Designing a minibinder against the Methylophaga DUF3861 domain-containing protein

How does a small helical protein cover an oily, uneven surface without leaving gaps or colliding with it? Our site on the DUF3861 domain-containing protein from Methylophaga is rich in leucine and phenylalanine, with a few polar and charged residues among them.

The target: MNKPMRVTLQPVINQDSNIYSVSPISFYIDEQDELFLLAERLQQRGDFNAESAASFALGLKLLSDVMAEKKHKAIFSDFQPFFSHFLDLIKQAHQQEIVSHCG

The starting binder, 76 residues long: NSKSISDKLLTIAIKGIASIGFAFAIYERNKEAGIQFVEGLIEDAKEGMKDDDPEIRELYRTFYNFYRALLKDFKN

Modelled complex:
Amino acid sequence: MNKPMRVTLQPVINQDSNIYSVSPISFYIDEQDELFLLAERLQQRGDFNAESAASFALGLKLLSDVMAEKKHKAIFSDFQPFFSHFLDLIKQAHQQEIVSHCG
Amino acid sequence: NSKSISDKLLTIAIKGIASIGFAFAIYERNKEAGIQFVEGLIEDAKEGMKDDDPEIRELYRTFYNFYRALLKDFKN
């Protein structure tokens, strides 16, 4: 059973005494293993360095969690089957490299 | 250049879809920040719709239409 992970978006601000501190934004993520699997698969594509892969994996995981909630149901009704298929493609993308040596 | 067009389309799709997740997470904590984030996504999609490749233009148009609907929902 995984513990929730807290993610904090902290603005990077110079030491400027004229600006009142900007409040960070924090939210919680369940199922850290799925997040790290997505990040690994994105990095294996070769289009993303480790930082970018982690960032976009987090976005995908956040979207998955939002779609599991019901409060935005109408905006997602056409998108949800596409998104589910899309995640499956990302998780399975590496199996085709061996086939190309036959050409 | 060295990437196929299908690889480029998938990269754009990954980035565009992941951005929706961030938009909601930000919006639920700070409505104005979420609105500004989606406004930025709309501008990025408009720029992508100027691409020379028609498939890339169409993918960005799809994101543009979705982000516009999202912005309307966030402001409602």

Every structure and outcome here comes from computation, and none has been measured. Each variant is compared with its parent, the best design so far, and changes always name binder residues.

1. Which better describes F22P: a stronger predicted binder than the parent, or a weaker one? Prediction: a far weaker one. Binder F22, in helix 1, rests against target S55, L58, G59 and L62. Proline removes that aromatic ring and probably disturbs the helix, and no reliable complex emerges.

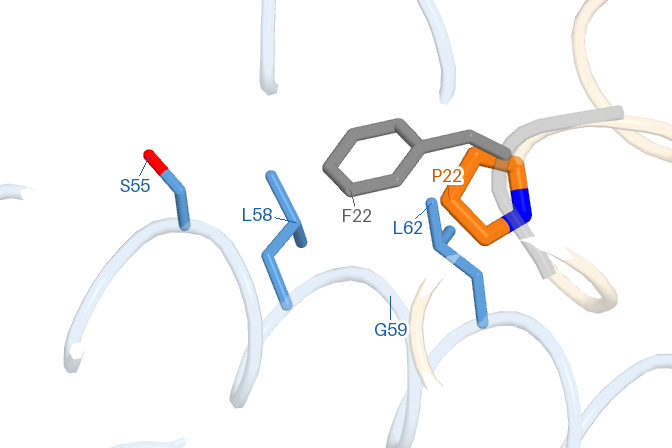
F22P laid onto the parent's pose beside target S55, L58, G59 and L62, with the old side chain gray, the new one orange and target residues blue. Only one of the repeated predictions is pictured each time, with dashes for its possible hydrogen bonds; the text follows the consensus of the predictions, so the two can differ.

2. Would L10K/F66Y be expected to bind any differently? Prediction: yes, far more weakly. Binder L10 lies against target R45, where lysine sets one positive charge beside another. The tyrosine, in helix 3, gains contact with target D78, F79 and F82, including a hydrogen bond to the D78 backbone. Repulsion is a plausible cause, but neither change is tested alone.

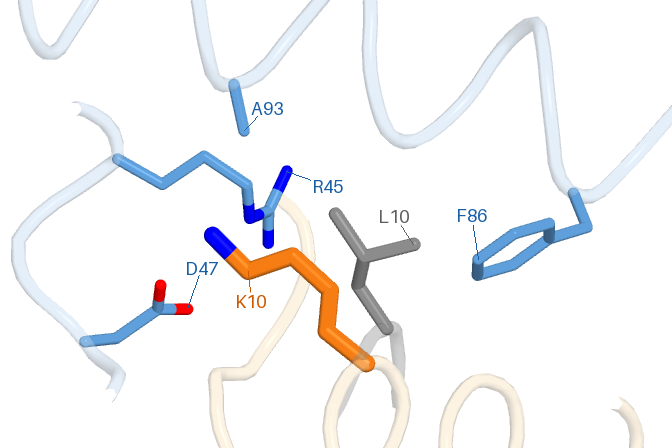
L10K with target R45, D47, F86 and A93.

3. Compared with the parent, does G21K have improved predicted binding? Prediction: no, it declines sharply. Binder G21 just grazes target G59, L62 and L63. There is probably no room for a long, charged side chain, and the variant cannot be placed with confidence.

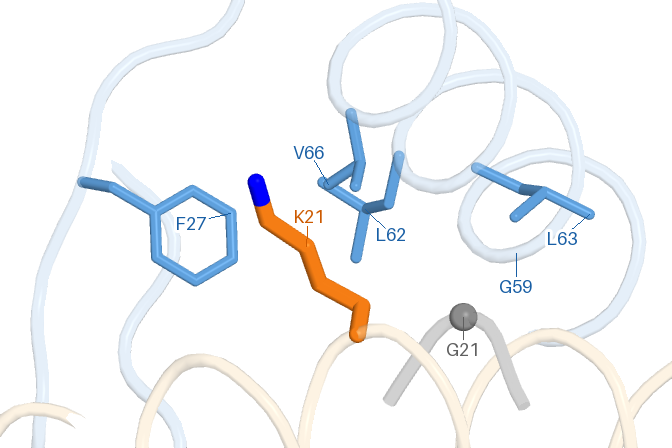
G21K with target F27, G59, L62, L63 and V66.

4. Does the modelled binder bind better with G21P? Prediction: no, much worse. Again no dependable complex forms. Proline is uncharged, but it adds bulk near target G59 and lacks the backbone hydrogen a helix needs, and either could explain the loss.

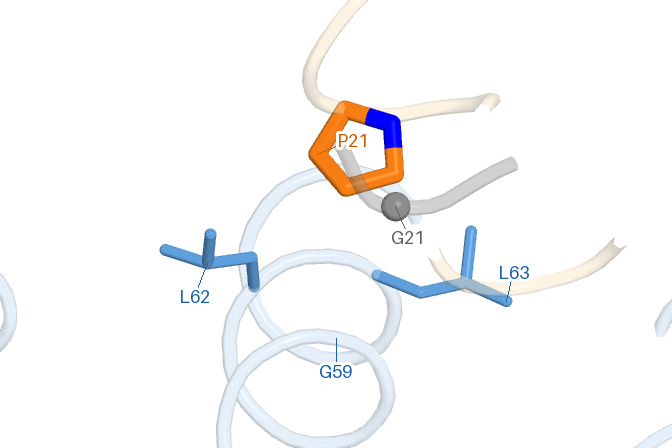
G21P with target G59, L62 and L63.

5. Is F22Y/N30D a stronger predicted binder or a weaker one? Prediction: neither, it is about equivalent. Tyrosine keeps the ring's contacts, reaches target L9 and hydrogen-bonds to the backbone of target S55. Binder loop position 30 only brushes target I25, before and after. The parent stays.

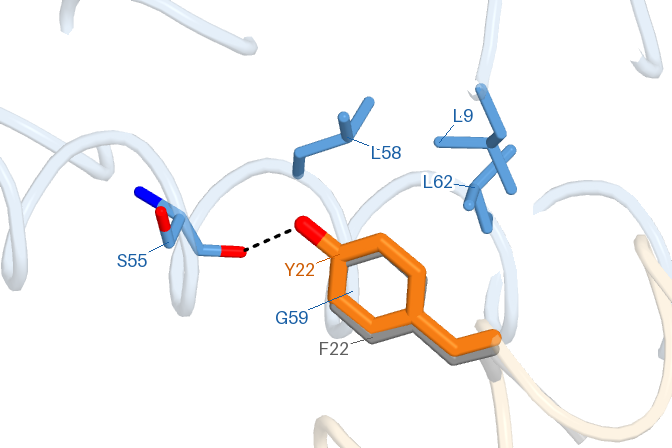
F22Y with target L9, S55, L58, G59 and L62.

6. Would F24L alter the computed binding? Prediction: no, hardly at all. Leucine meets target V66, H72 and F76 as phenylalanine does, suggesting that this patch needs no ring. Binder D7 gains a backbone hydrogen bond to target R45 and binder F66 reaches target F76, but the parent stays.

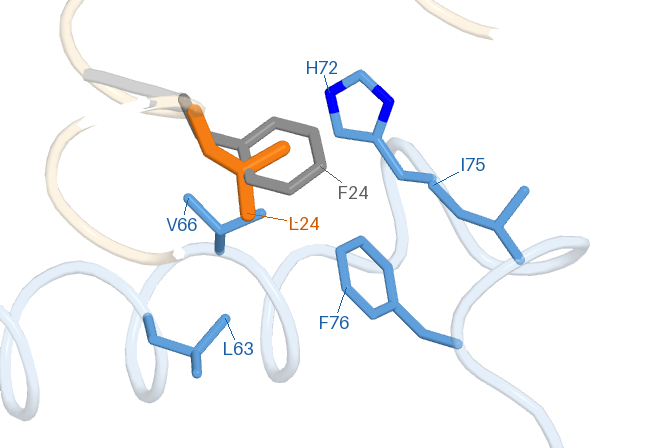
F24L with target V66, H72 and F76.

7. Can you tell whether F66N improves on the parent's predicted binding? Prediction: binding declines greatly. Binder F66 has no consistent target contact in this parent, while asparagine touches target F79, so the contacts do not explain the loss. Perhaps the ring supports the binder's own fold.

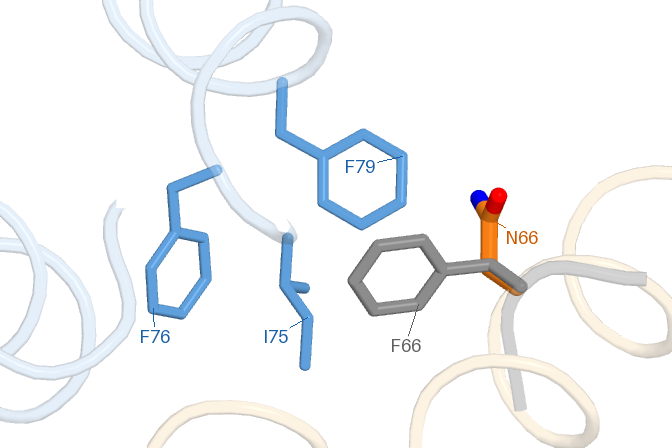
F66N with target I75, F76 and F79.

8. Is the binder expected to bind better with F22A? Prediction: no, far worse. No credible arrangement is found. Alanine suits a helix, so the likely problem is losing the ring that covers target S55, L58, G59 and L62, a ring that tyrosine preserves.

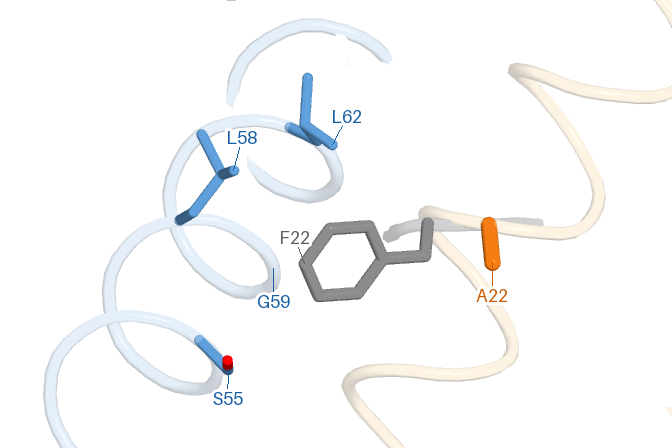
F22A with target S55, L58, G59 and L62.

9. Which describes K15L/L70F: stronger modelled binding, or weaker? Prediction: far weaker. In the parent, binder K15 leans on target F48 and F56, presumably through its carbon chain, and binder L70 skims target I75. The variant has no trustworthy placement, and we cannot separate the two changes.

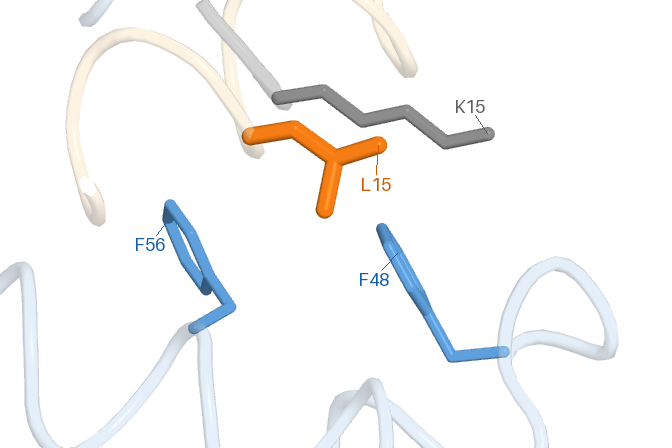
K15L with target F48 and F56.

10. Would I17L be predicted to bind any differently? Prediction: yes, more strongly. Leucine keeps target L60, F83 and F86 and trades F82 for L63. Binder L59 picks up target F82 and F86, though binder I14 loses the latter. Moving the side chain's branch away from the backbone may improve the fit. This variant becomes the parent.

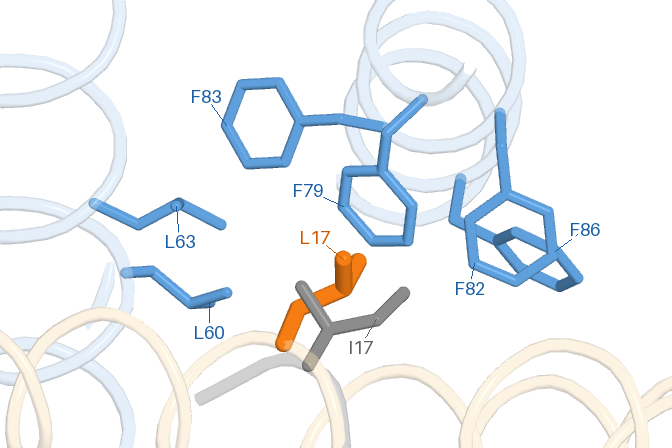
I17L with target L60, L63, F82, F83 and F86.

11. Against this parent, does E32I improve computed binding? Prediction: no, it is on a par. Neither side chain at this helix 2 position holds a lasting target contact, so the added hydrophobic surface appears to go unused. The parent stays.

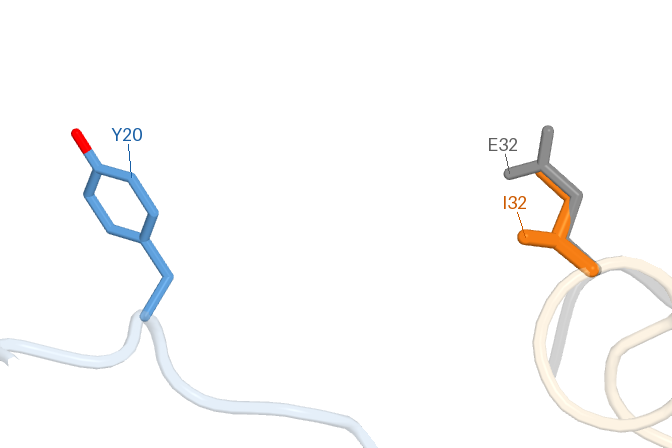
E32I with target Y20.

12. Does the modelled binder do better with R29I? Prediction: no, about the same. Arginine lies along target I25 and F27, while isoleucine keeps only I25. Binder L70 and D73 now meet target I75, which may compensate. The change is not kept.

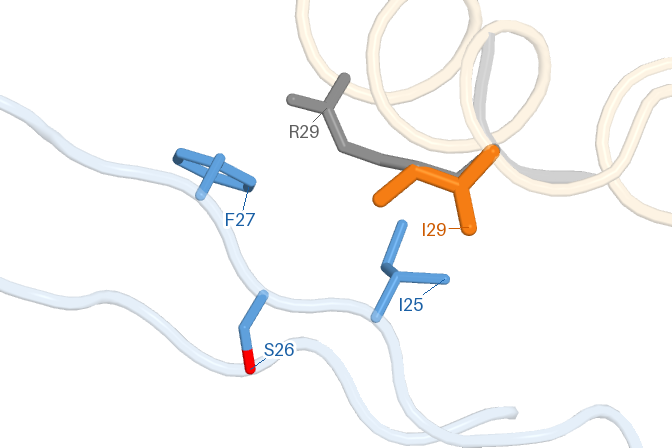
R29I with target I25, S26 and F27.

13. Should we expect G21Y to be a stronger binder or a weaker one? Prediction: a much weaker one. Like lysine and proline here, tyrosine leaves the complex uncertain. Such different side chains failing alike suggests a shortage of space against target G59, L62 and L63.

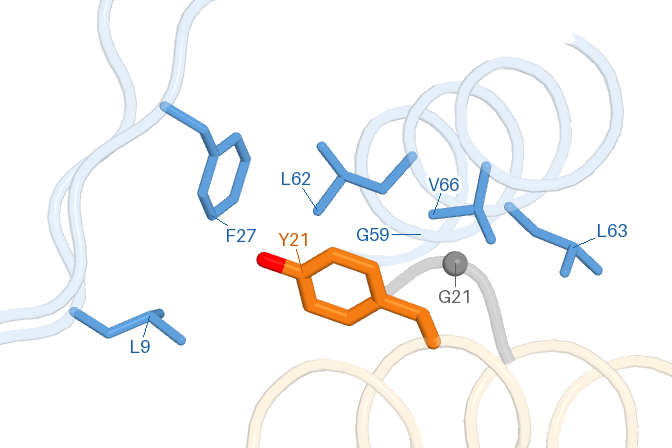
G21Y with target F27, G59, L62 and L63.

14. Would I14W make a difference to predicted binding? Prediction: yes, it is weaker. Tryptophan retains target L42, R45, F56 and I90 but loses F48, and hydrogen bonds from binder D7 and T11 to target R45 disappear. The bulky ring may nudge this end of the helix out of place.

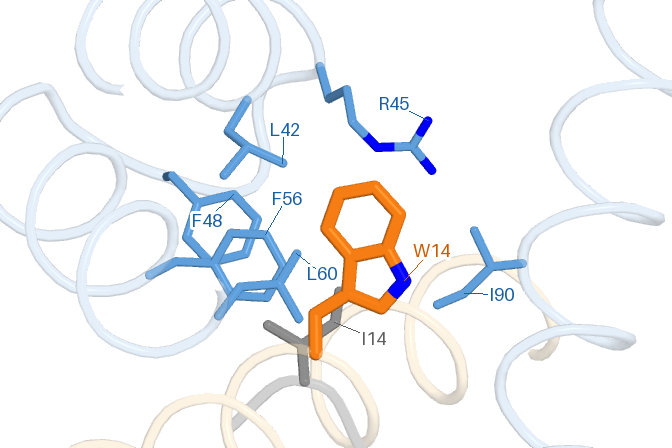
I14W with target L42, R45, F48, F56 and I90.

15. Compared with the parent, which now carries I17L, does F24L improve modelled binding? Prediction: yes, it improves. Leucine keeps target V66 and F76 and lets go of H72. In helix 3, binder A69 and L70 reach target I75, and binder D73 forms a salt bridge with target K73. The smaller residue may let that helix settle closer, and its earlier neutral result suggests a dependence on I17L. We carry it forward.

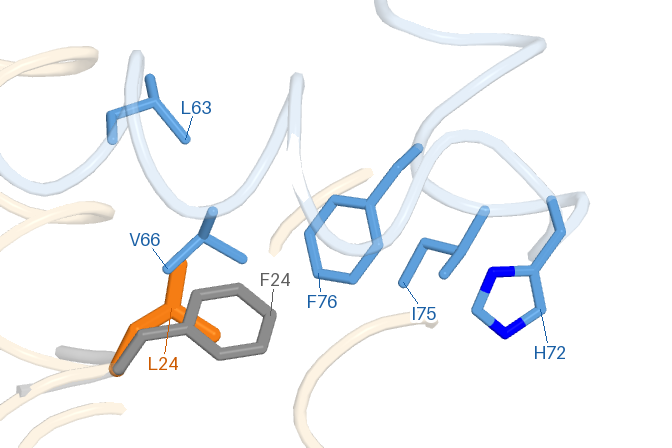
F24L with target V66, H72, I75 and F76.

16. Is predicted binding better with Q36K? Prediction: no, much the same. Neither glutamine nor lysine steadily engages the target from this helix 2 position, so the charge seems to find no partner. The parent stays.

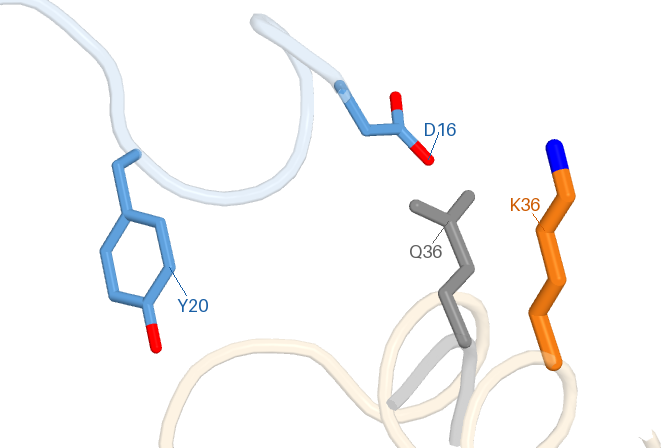
Q36K with target D16 and Y20.

17. Which better describes L10F/N30R: a stronger computed binder, or a weaker one? Prediction: a stronger one. Phenylalanine keeps leucine's contacts with target R45, F86 and L89 and adds L42, F48 and I90. Where asparagine has no stable partner, arginine lies against target S23 and I25 and hydrogen-bonds to the backbone of S23 and P24. Either change could supply the gain, and both are kept.

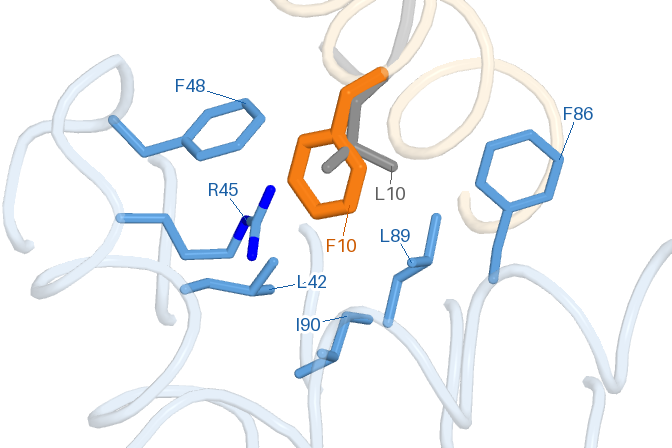
L10F with target L42, R45, F48, F86, L89 and I90.

18. Would A13S/R30Q be expected to bind differently? Prediction: yes, more weakly. Glutamine preserves arginine's contacts, though not its charge. Serine keeps target F86 and adds F82, while binder F10 loses target I90 and binder L17 loses target L60. A hydroxyl among aromatic rings may be costly, but neither change is isolated.

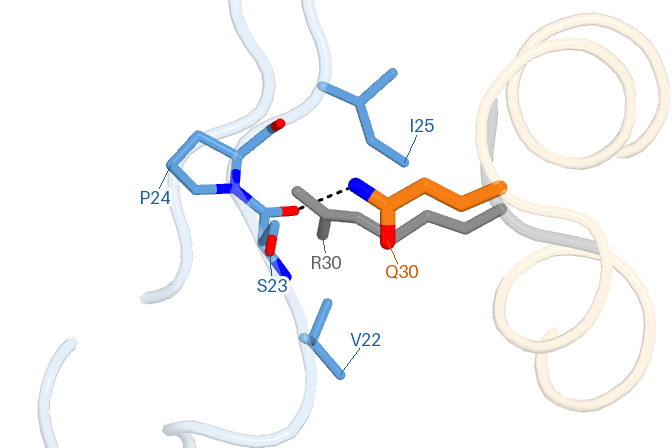
R30Q with target V22, S23, P24 and I25.

19. Set beside the parent, does R29V have improved predicted binding? Prediction: no, it is comparable. Valine keeps target I25 but gives up F27 and a hydrogen bond to the S26 backbone. As with isoleucine, arginine's extra reach seems dispensable. The parent stays.

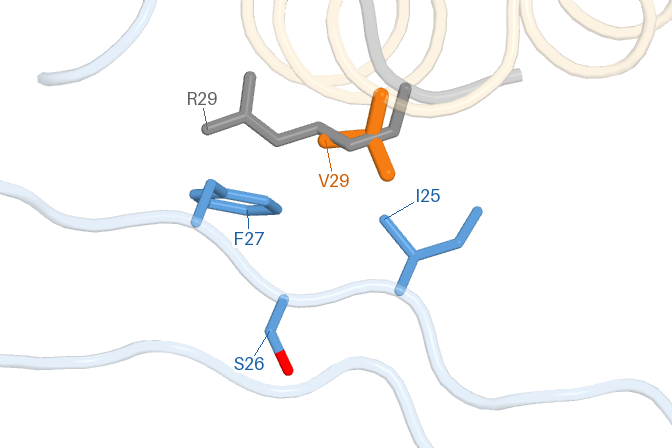
R29V with target I25, S26 and F27.

The best design is variant 17, which carries L10F/I17L/F24L/N30R and is predicted to bind far better than the start, with a confidently modelled interface.

Its sequence: NSKSISDKLFTIAIKGLASIGFALAIYERRKEAGIQFVEGLIEDAKEGMKDDDPEIRELYRTFYNFYRALLKDFKN

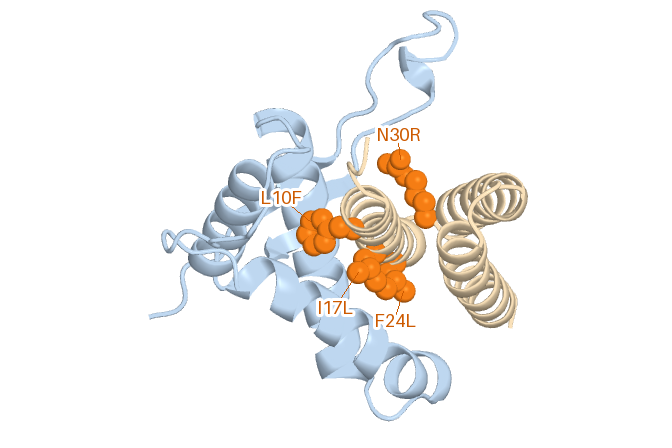
The final complex, with the target pale blue, the binder pale orange and side chains that differ from the start as orange spheres.

So what does this target want? The predictions favor a closely fitted hydrophobic face on helix 1. Binder F10 and I14 cover the patch around target L42, F48 and I90, and leucine at 17 sits among target L60, L63, F83 and F86. They favor glycine at binder position 21, an aromatic ring at 22 and, alongside L17, leucine at 24. Helix 3 adds support, with binder F66 against target I75, F76 and F79. Binder R30 reaches the target backbone, although its benefit is seen only together with F10.

The predictions argue against proline at binder positions 21 and 22, added bulk at 21, tryptophan at 14, and losing the ring at 22 or 66. Paired changes cast less certain doubt on positive charge beside target R45, a polar residue at binder position 13, and K15L/L70F. Binder positions 29, 32 and 36 tolerate the changes tried, with no predicted gain.